User: How can a nanobody grip a site where oily side chains lie among long, positively charged ones? The target is a DUF5615 domain-containing protein from unclassified Bacteroidota.

Target: MKFLIDVCLGVLIEKKLSESFNYDFKNIRDIDSQMEDTNILKIAYNEKRIIITSDKDFGELIFKNKMKHHGILLLKFDDLPFNNRVDAIINILKNYNKYLDNNFCVYHNNKLRIKKL

Starting nanobody: DVQLVESGGGSVQAGGSLRLSCAASGKTDELIIMGWFRQAPGKEREGVAAGDRIIGKTYYADSVKGRFTVSLDNAENTVYLQMNSLKPEDTALYYCAAMNYLKGPRLAPENYNYWGQGTQVTVSS

In silico complex, binder last:
């Protein structure tokens, strides 16, 4: 599976994910830490990557502006301690990975939802 | 928001068969799991079978494996329970349930946020 990690998740989460999985992770921080969300979407679409982000603005880009994607995991967990945020992402990528392909997934309050286009 | 309506309950002799249906209406596009639960008099509600609308996986209680089959018609937003080789112990009020999220075990009733009113299944010896 191929992922594109948004800068909003932070360097410690980026490191934890690369240590925990043998997936193909690409970090936006390594390309351009100031990259606009529309360009993030273009890269992810062209490279067939699932975006992992906490930026709610991706919802508008997909459902209002109809931009293309191969999967988005939107994490709404600002209220969690850091270690619990790490554990949540690891659990999703381990146990719910089959739901992420071509889907807009939202994680909030220990629940994973799939929004339809 | 989401409404679930069960049908197909009734009375049958031991060894017989019944087929339950549950149609979902309302905001059904985001439902992930639909399942069947039952409650016998004096017992707690228990999971029977469930189906995943996204990845197609099915789940069964050990007590019904090989006798019951859950199936989904996603175009009609309907879940079915084919119940074969029925026993008196299967007598219960059967509920359809659904969840629009993933959290925890698929046969745990506390994880489901939509419920039908139930349909009675009675198996006589």
């Amino acid at each position: 599976m191929k992922f594109l990690i948004d800068v909003c998740l932070g360097v410690l989460i980026e490191k934890k994910l690369s240590e925990s999985f043998n997936y193909d992770f690409k970090n936006i921080r390594d390309i351009d830490s100031q990259m606009e969300d529309t360009n993030i979407l273009k890269i992810a679409y062209n490279e067939k990557r699932i975006i992992i982000t906490s930026d709610k603005d991706f919802g508008e880009l997909i459902f209002k502006n109809k931009m293309k994607h191969h999967g988005i995991l939107l994490l709404k967990f600002d209220d969690l301690p850091f270690n619990n945020r790490v554990d949540a992402i690891i659990n999703i990528l381990k146990n719910y990975n089959k739901y992420l392909d071509n889907n807009f997934c939202v994680y909030h309050n220990n629940k994973l939802r799939i929004k339809k286009l | 928001d989401v409404q679930l309506v069960e049908s197909g309950g009734g009375s049958v002799q031991a060894g017989g068969s019944l087929r339950l249906s549950c149609a979902a209406s309302g905001k059904t596009d985001e439902l992930i799991i639909m399942g069947w639960f039952r409650q016998a008099p004096g017992k707690e509600r228990e999971g029977v079978a469930a189906g995943d609308r996204i990845i197609g996986k099915t789940y069964y209680a050990d007590s019904v494996k090989g006798r019951f089959t859950v199936s989904l018609d996603n175009a009609e937003n309907t879940v079915y329970l084919q119940m074969n080789s029925l026993k008196p112990e299967d007598t219960a009020l059967y509920y359809c349930a659904a969840m629009n999220y993933l959290k925890g075990p698929r046969l745990a009733p506390e994880n489901y946020n939509y419920w039908g009113q139930g349909t009675q299944v009675t198996v006589s010896s």

Expert: It has to cover the nonpolar surface while accommodating charges that prefer water. Here the target presents Y96, K98 and Y99 on a helix, and a strand from K111 to K115 leading into a loop at K116. Every structure and outcome that follows comes from computational prediction, not measurement. Numbering is sequential along each chain, without an antibody scheme, and all substitutions are in the binder.

User: The first round combines E30D in CDR1, I55T in CDR2 and Y101H in CDR3. What happens?

Expert: E30 starts with a salt bridge to target K115, I55 rests against target K98 and Y99, and Y101 lies along target K111 and R113. The trio is predicted to be severely damaging. No reliable pose emerges, and the blame cannot be divided.

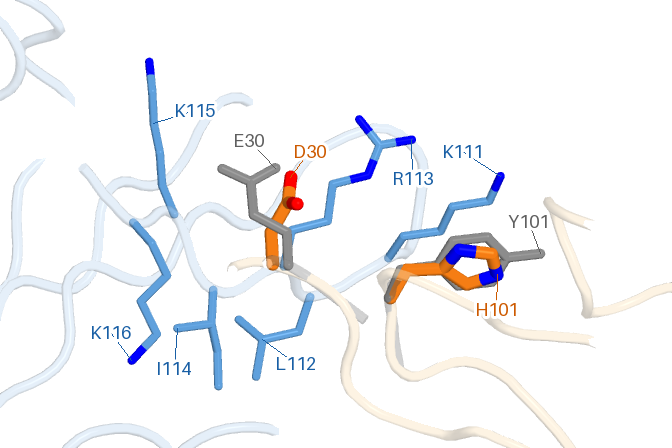
Y101H and E30D beside target K111 to K116, with old side chains gray, new ones orange and target residues blue. Only one of the repeated predictions is pictured each time, with dashes for its possible hydrogen bonds; only those that persist from model to model count as bonds in the text.

User: What about D29F with K103E?

Expert: D29 contacts target K116, and K103 meets target K111. This pair is predicted to bind worse than the start. F29 still reaches target K116, while E103 touches target N110 and forms a salt bridge with target K111. A new charge pair evidently does not guarantee a net gain.

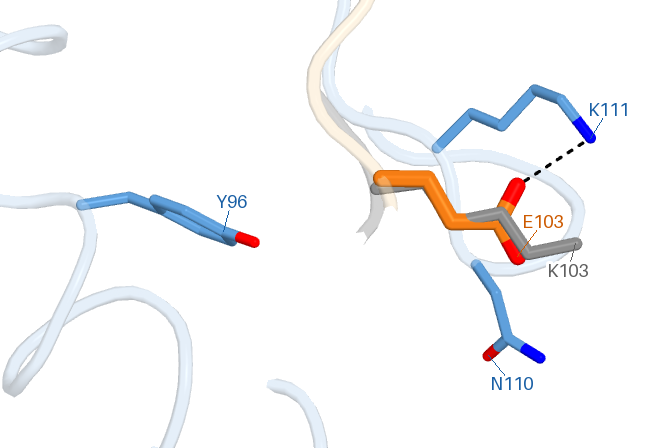
K103E near target Y96, N110 and K111.

User: And K103G alone?

Expert: Removing the lysine that sits against target K111 is predicted to be advantageous, making this the best design so far. G103 only grazes target Y96 and N110, so the benefit may come from relieved charge repulsion or a freer backbone.

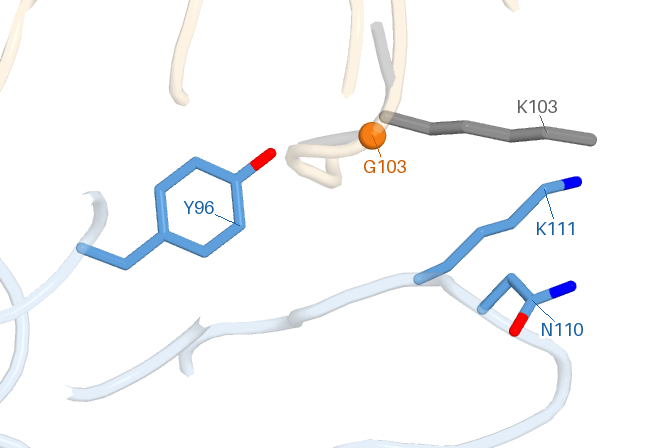
K103G near target Y96, N110 and K111.

User: Building on that, how do E30Q, Y101N and G103K fare?

Expert: E30 now pairs with target K115 and hydrogen-bonds to the backbone of target K116. Y101 lines target K111 and R113, while G103 touches little. Predicted binding is far worse, with no credible pose. Restoring the lysine presumably costs something, and the lost charge and ring may add to it.

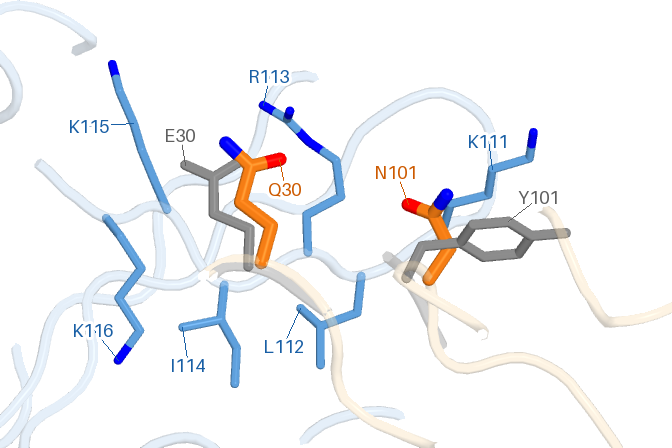
Y101N and E30Q along target K111 to K116.

User: What does I54N do?

Expert: I54 nestles against target Y99 and I114. Asparagine here is predicted to be highly damaging, leaving the binder without a dependable placement. A polar amide probably gives up water on this nonpolar patch and gets little in return.

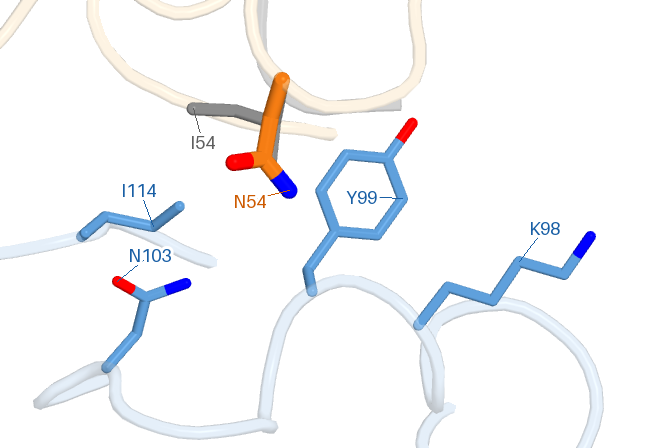
I54N, overlaid on the earlier pose, with target K98, Y99, N103 and I114.

User: How about D29W?

Expert: D29 leans on target K116, and the tryptophan variant is predicted to bind worse. W29 keeps that contact, but neighboring E30 loses its packing and salt bridge with target K115 and its hydrogen bond to target K116. The bulky ring seems to disturb the loop.

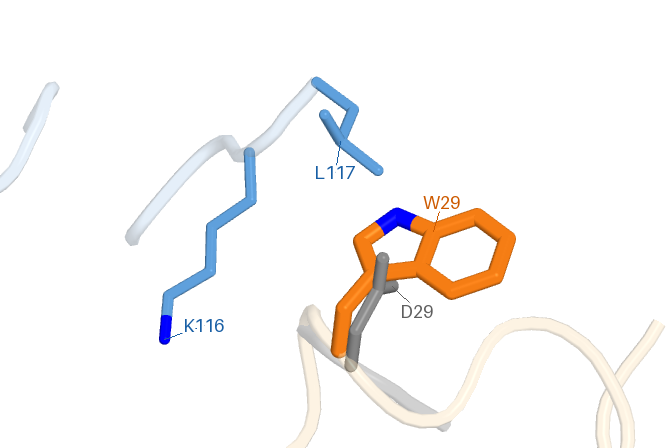
D29W beside target K116 and L117.

User: What comes of E30P?

Expert: It replaces the glutamate that links to target K115 and the K116 backbone, and the prediction is much worse binding. P30 fits against target I114, K115 and K116 but makes neither polar link, which suggests that packing alone cannot replace the carboxylate.

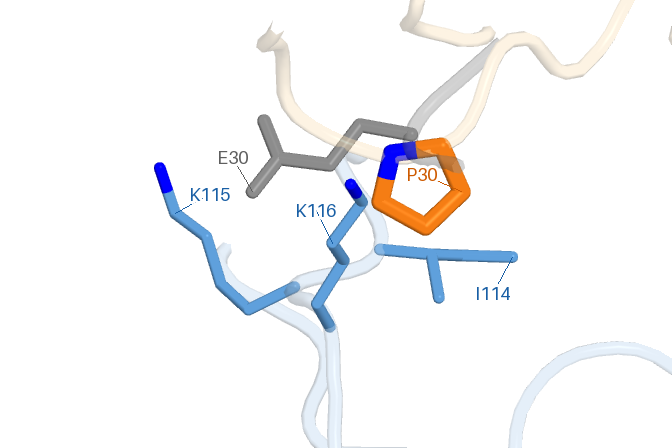
E30P with target I114, K115 and K116.

User: And proline one position earlier, D29P?

Expert: Exchanging the aspartate beside target K116 is predicted to be tolerated, with about the same result, so it is not carried forward. P29 keeps the contact. Apparently this position needs no charge, and size may have been tryptophan's problem.

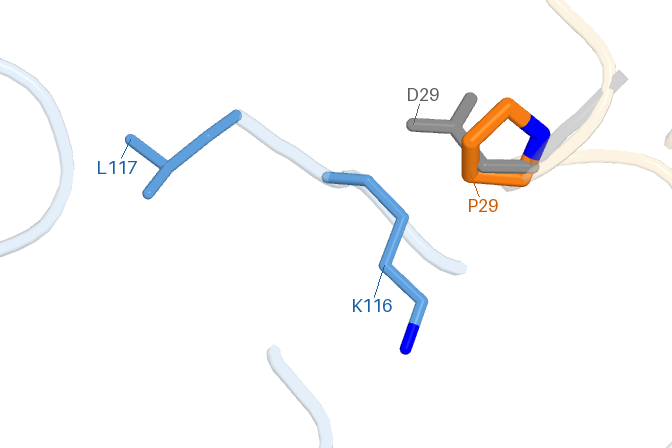
D29P beside target K116 and L117.

User: The next round pairs I55W with Y101F. How does it go?

Expert: I55 touches target K98 and Y99, and Y101 touches target K111 and R113. Together the substitutions are predicted to be very damaging, and no trustworthy complex results. Tryptophan may crowd the helix, or the tyrosine hydroxyl may matter, but neither is tested alone.

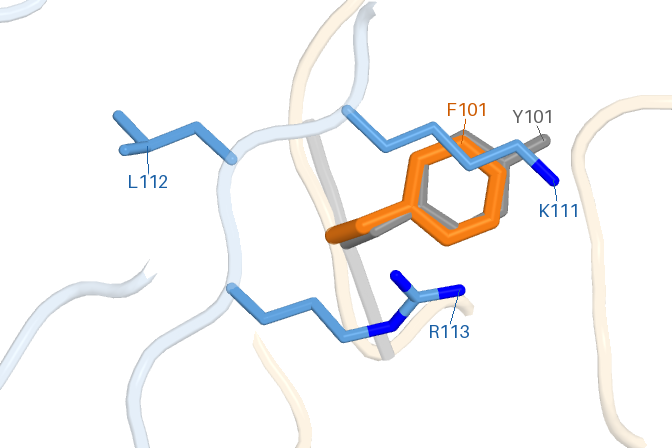
Y101F with target K111, L112 and R113.

User: What about I32V with L102F?

Expert: I32 meets target I114. L102 sits among target Y96, Y99 and L112, sharing a backbone hydrogen bond with the last. The variant is predicted to bind far worse. Yet those contacts persist, and F102 also reaches target I114, so the contacts do not explain the loss.

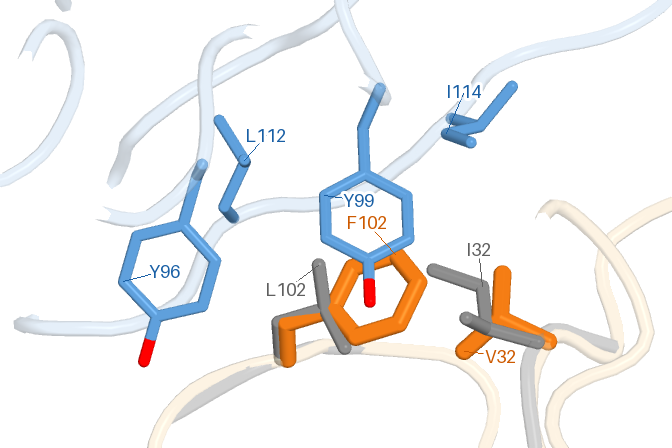
L102F and I32V among target Y96, Y99, L112 and I114.

User: What does E30D do by itself?

Expert: E30 reaches both target K115 and the K116 backbone, and shortening it is predicted to be damaging. D30 loses both links and merely brushes target I114 and K116. Since the charge is unchanged, reach is the likely issue.

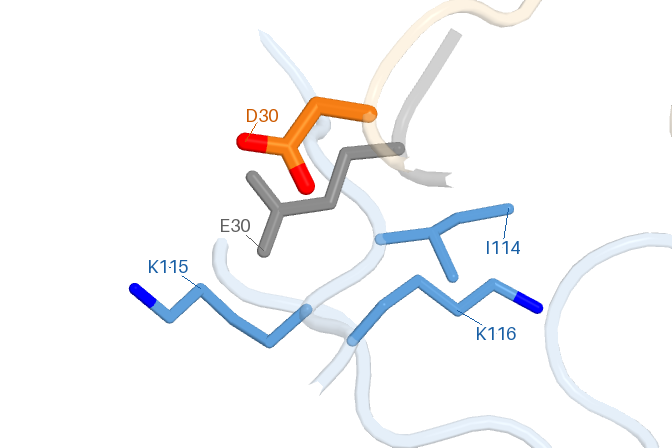
E30D with target I114, K115 and K116.

User: And I32D?

Expert: I32 makes a nonpolar contact with target I114. With aspartate, binding is predicted to be much worse, and the pose becomes uncertain. Pressing a charge against hydrocarbon probably carries a steep desolvation cost.

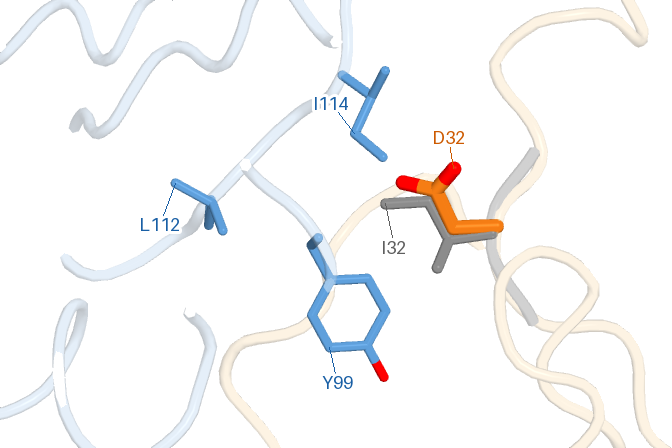
I32D, overlaid on the earlier pose, with target Y99, L112 and I114.

User: How do K57D and N100D fare?

Expert: K57 has no lasting contact with the target, and N100 only skims target R113. The pair is predicted to bind better and joins K103G in the best design so far. Contacts at both positions stay as they were. Added negative charge may suit this basic site at a distance, though neither substitution can be credited separately.

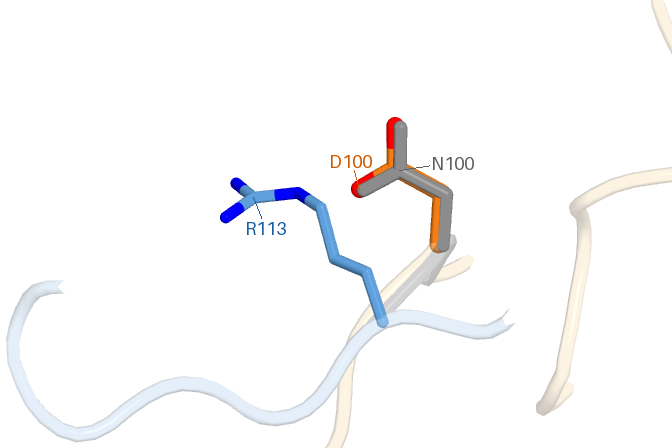
N100D near target R113.

User: From there, what about E30Y, D100W and L102M?

Expert: E30 holds target K115 and K116, D100 lies near target R113, and L102 contacts target Y96, Y99 and L112. This set is predicted to be severely damaging, with no convincing binding mode. Losing two acids, adding two large rings and altering the leucine's fit could each contribute.

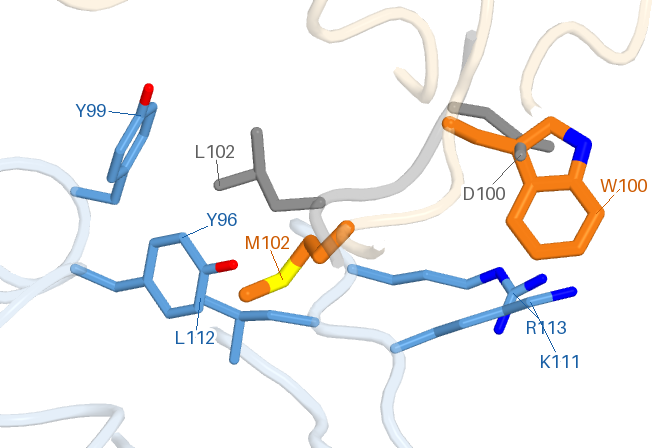
L102M and D100W, overlaid on the earlier pose, with target Y96, Y99 and K111 to R113.

User: And E30D, Y101H and G103S?

Expert: Beforehand, E30 engages target K115 and K116, Y101 lines target K111 and R113, and G103 grazes target Y96 and N110. Far worse binding is predicted. D30 manages the salt bridge here but lacks the backbone hydrogen bond. H101 keeps the tyrosine's partners, S103 adds a faint touch on target K111, and binder R106 gains a hydrogen bond to target Y99. E30D probably contributes, given its effect alone, but the others may too.

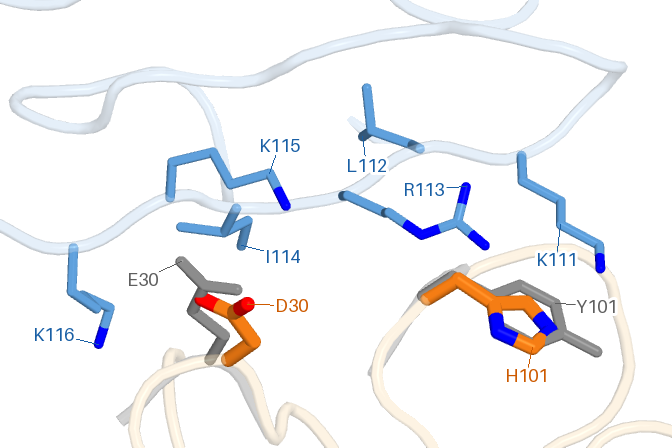
E30D and Y101H along target K111 to K116.

User: What happens with P105S, R106I and N113D?

Expert: Binder P105 and N113 make no persistent contact, and R106 lightly touches target Y96 and Y99. The combination is predicted to be advantageous and is kept. None of the new residues steadily touches the target. A more negative charge or a subtly reshaped CDR3 could explain the gain.

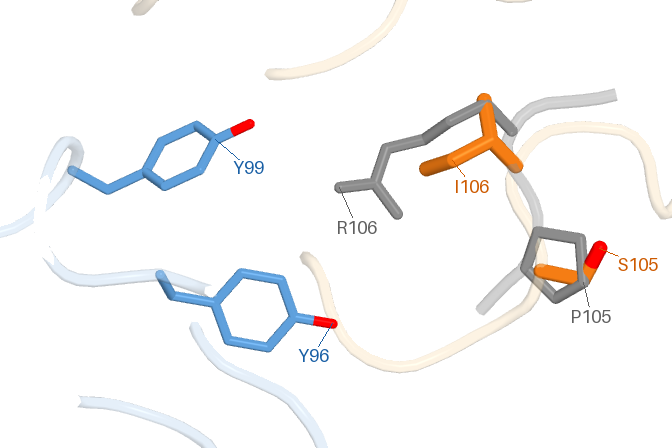
R106I and P105S with target Y96 and Y99.

User: Which design is best overall?

Expert: The one carrying K57D, N100D, K103G, P105S, R106I and N113D: DVQLVESGGGSVQAGGSLRLSCAASGKTDELIIMGWFRQAPGKEREGVAAGDRIIGDTYYADSVKGRFTVSLDNAENTVYLQMNSLKPEDTALYYCAAMDYLGGSILAPENYDYWGQGTQVTVSS

It is predicted to bind far better than the start, with a confidently modelled interface. D100 now forms a salt bridge with target R113, and the G103 backbone hydrogen-bonds to target Y96.

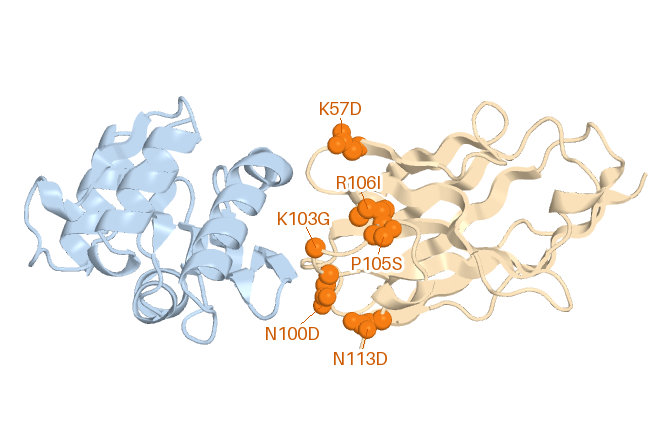
The final complex, with the target pale blue, the binder pale orange and side chains that differ from the start as orange spheres.

User: So what does this target want from a binder?

Expert: The predictions favor an aliphatic center, with binder I32, I54, I55 and L102 covering target Y96, Y99, L112 and I114, though only positions 32 and 54 are tested singly. Around it, they favor glutamate at 30 for charge and reach, glycine at 103, and a compact residue at 29. Tyrosine at 101, against target K111 and R113, looks worth keeping, although it only ever changes in combination. Binder D52 hydrogen-bonds to target Y99 and is untested.

The predictions argue against polar or charged residues in the center and large rings at 29, and less directly against bulkier rings at 55 or 102. The predicted gains come at the edges, where removing positive charges and adding aspartates plausibly complements the target's lysines and arginine.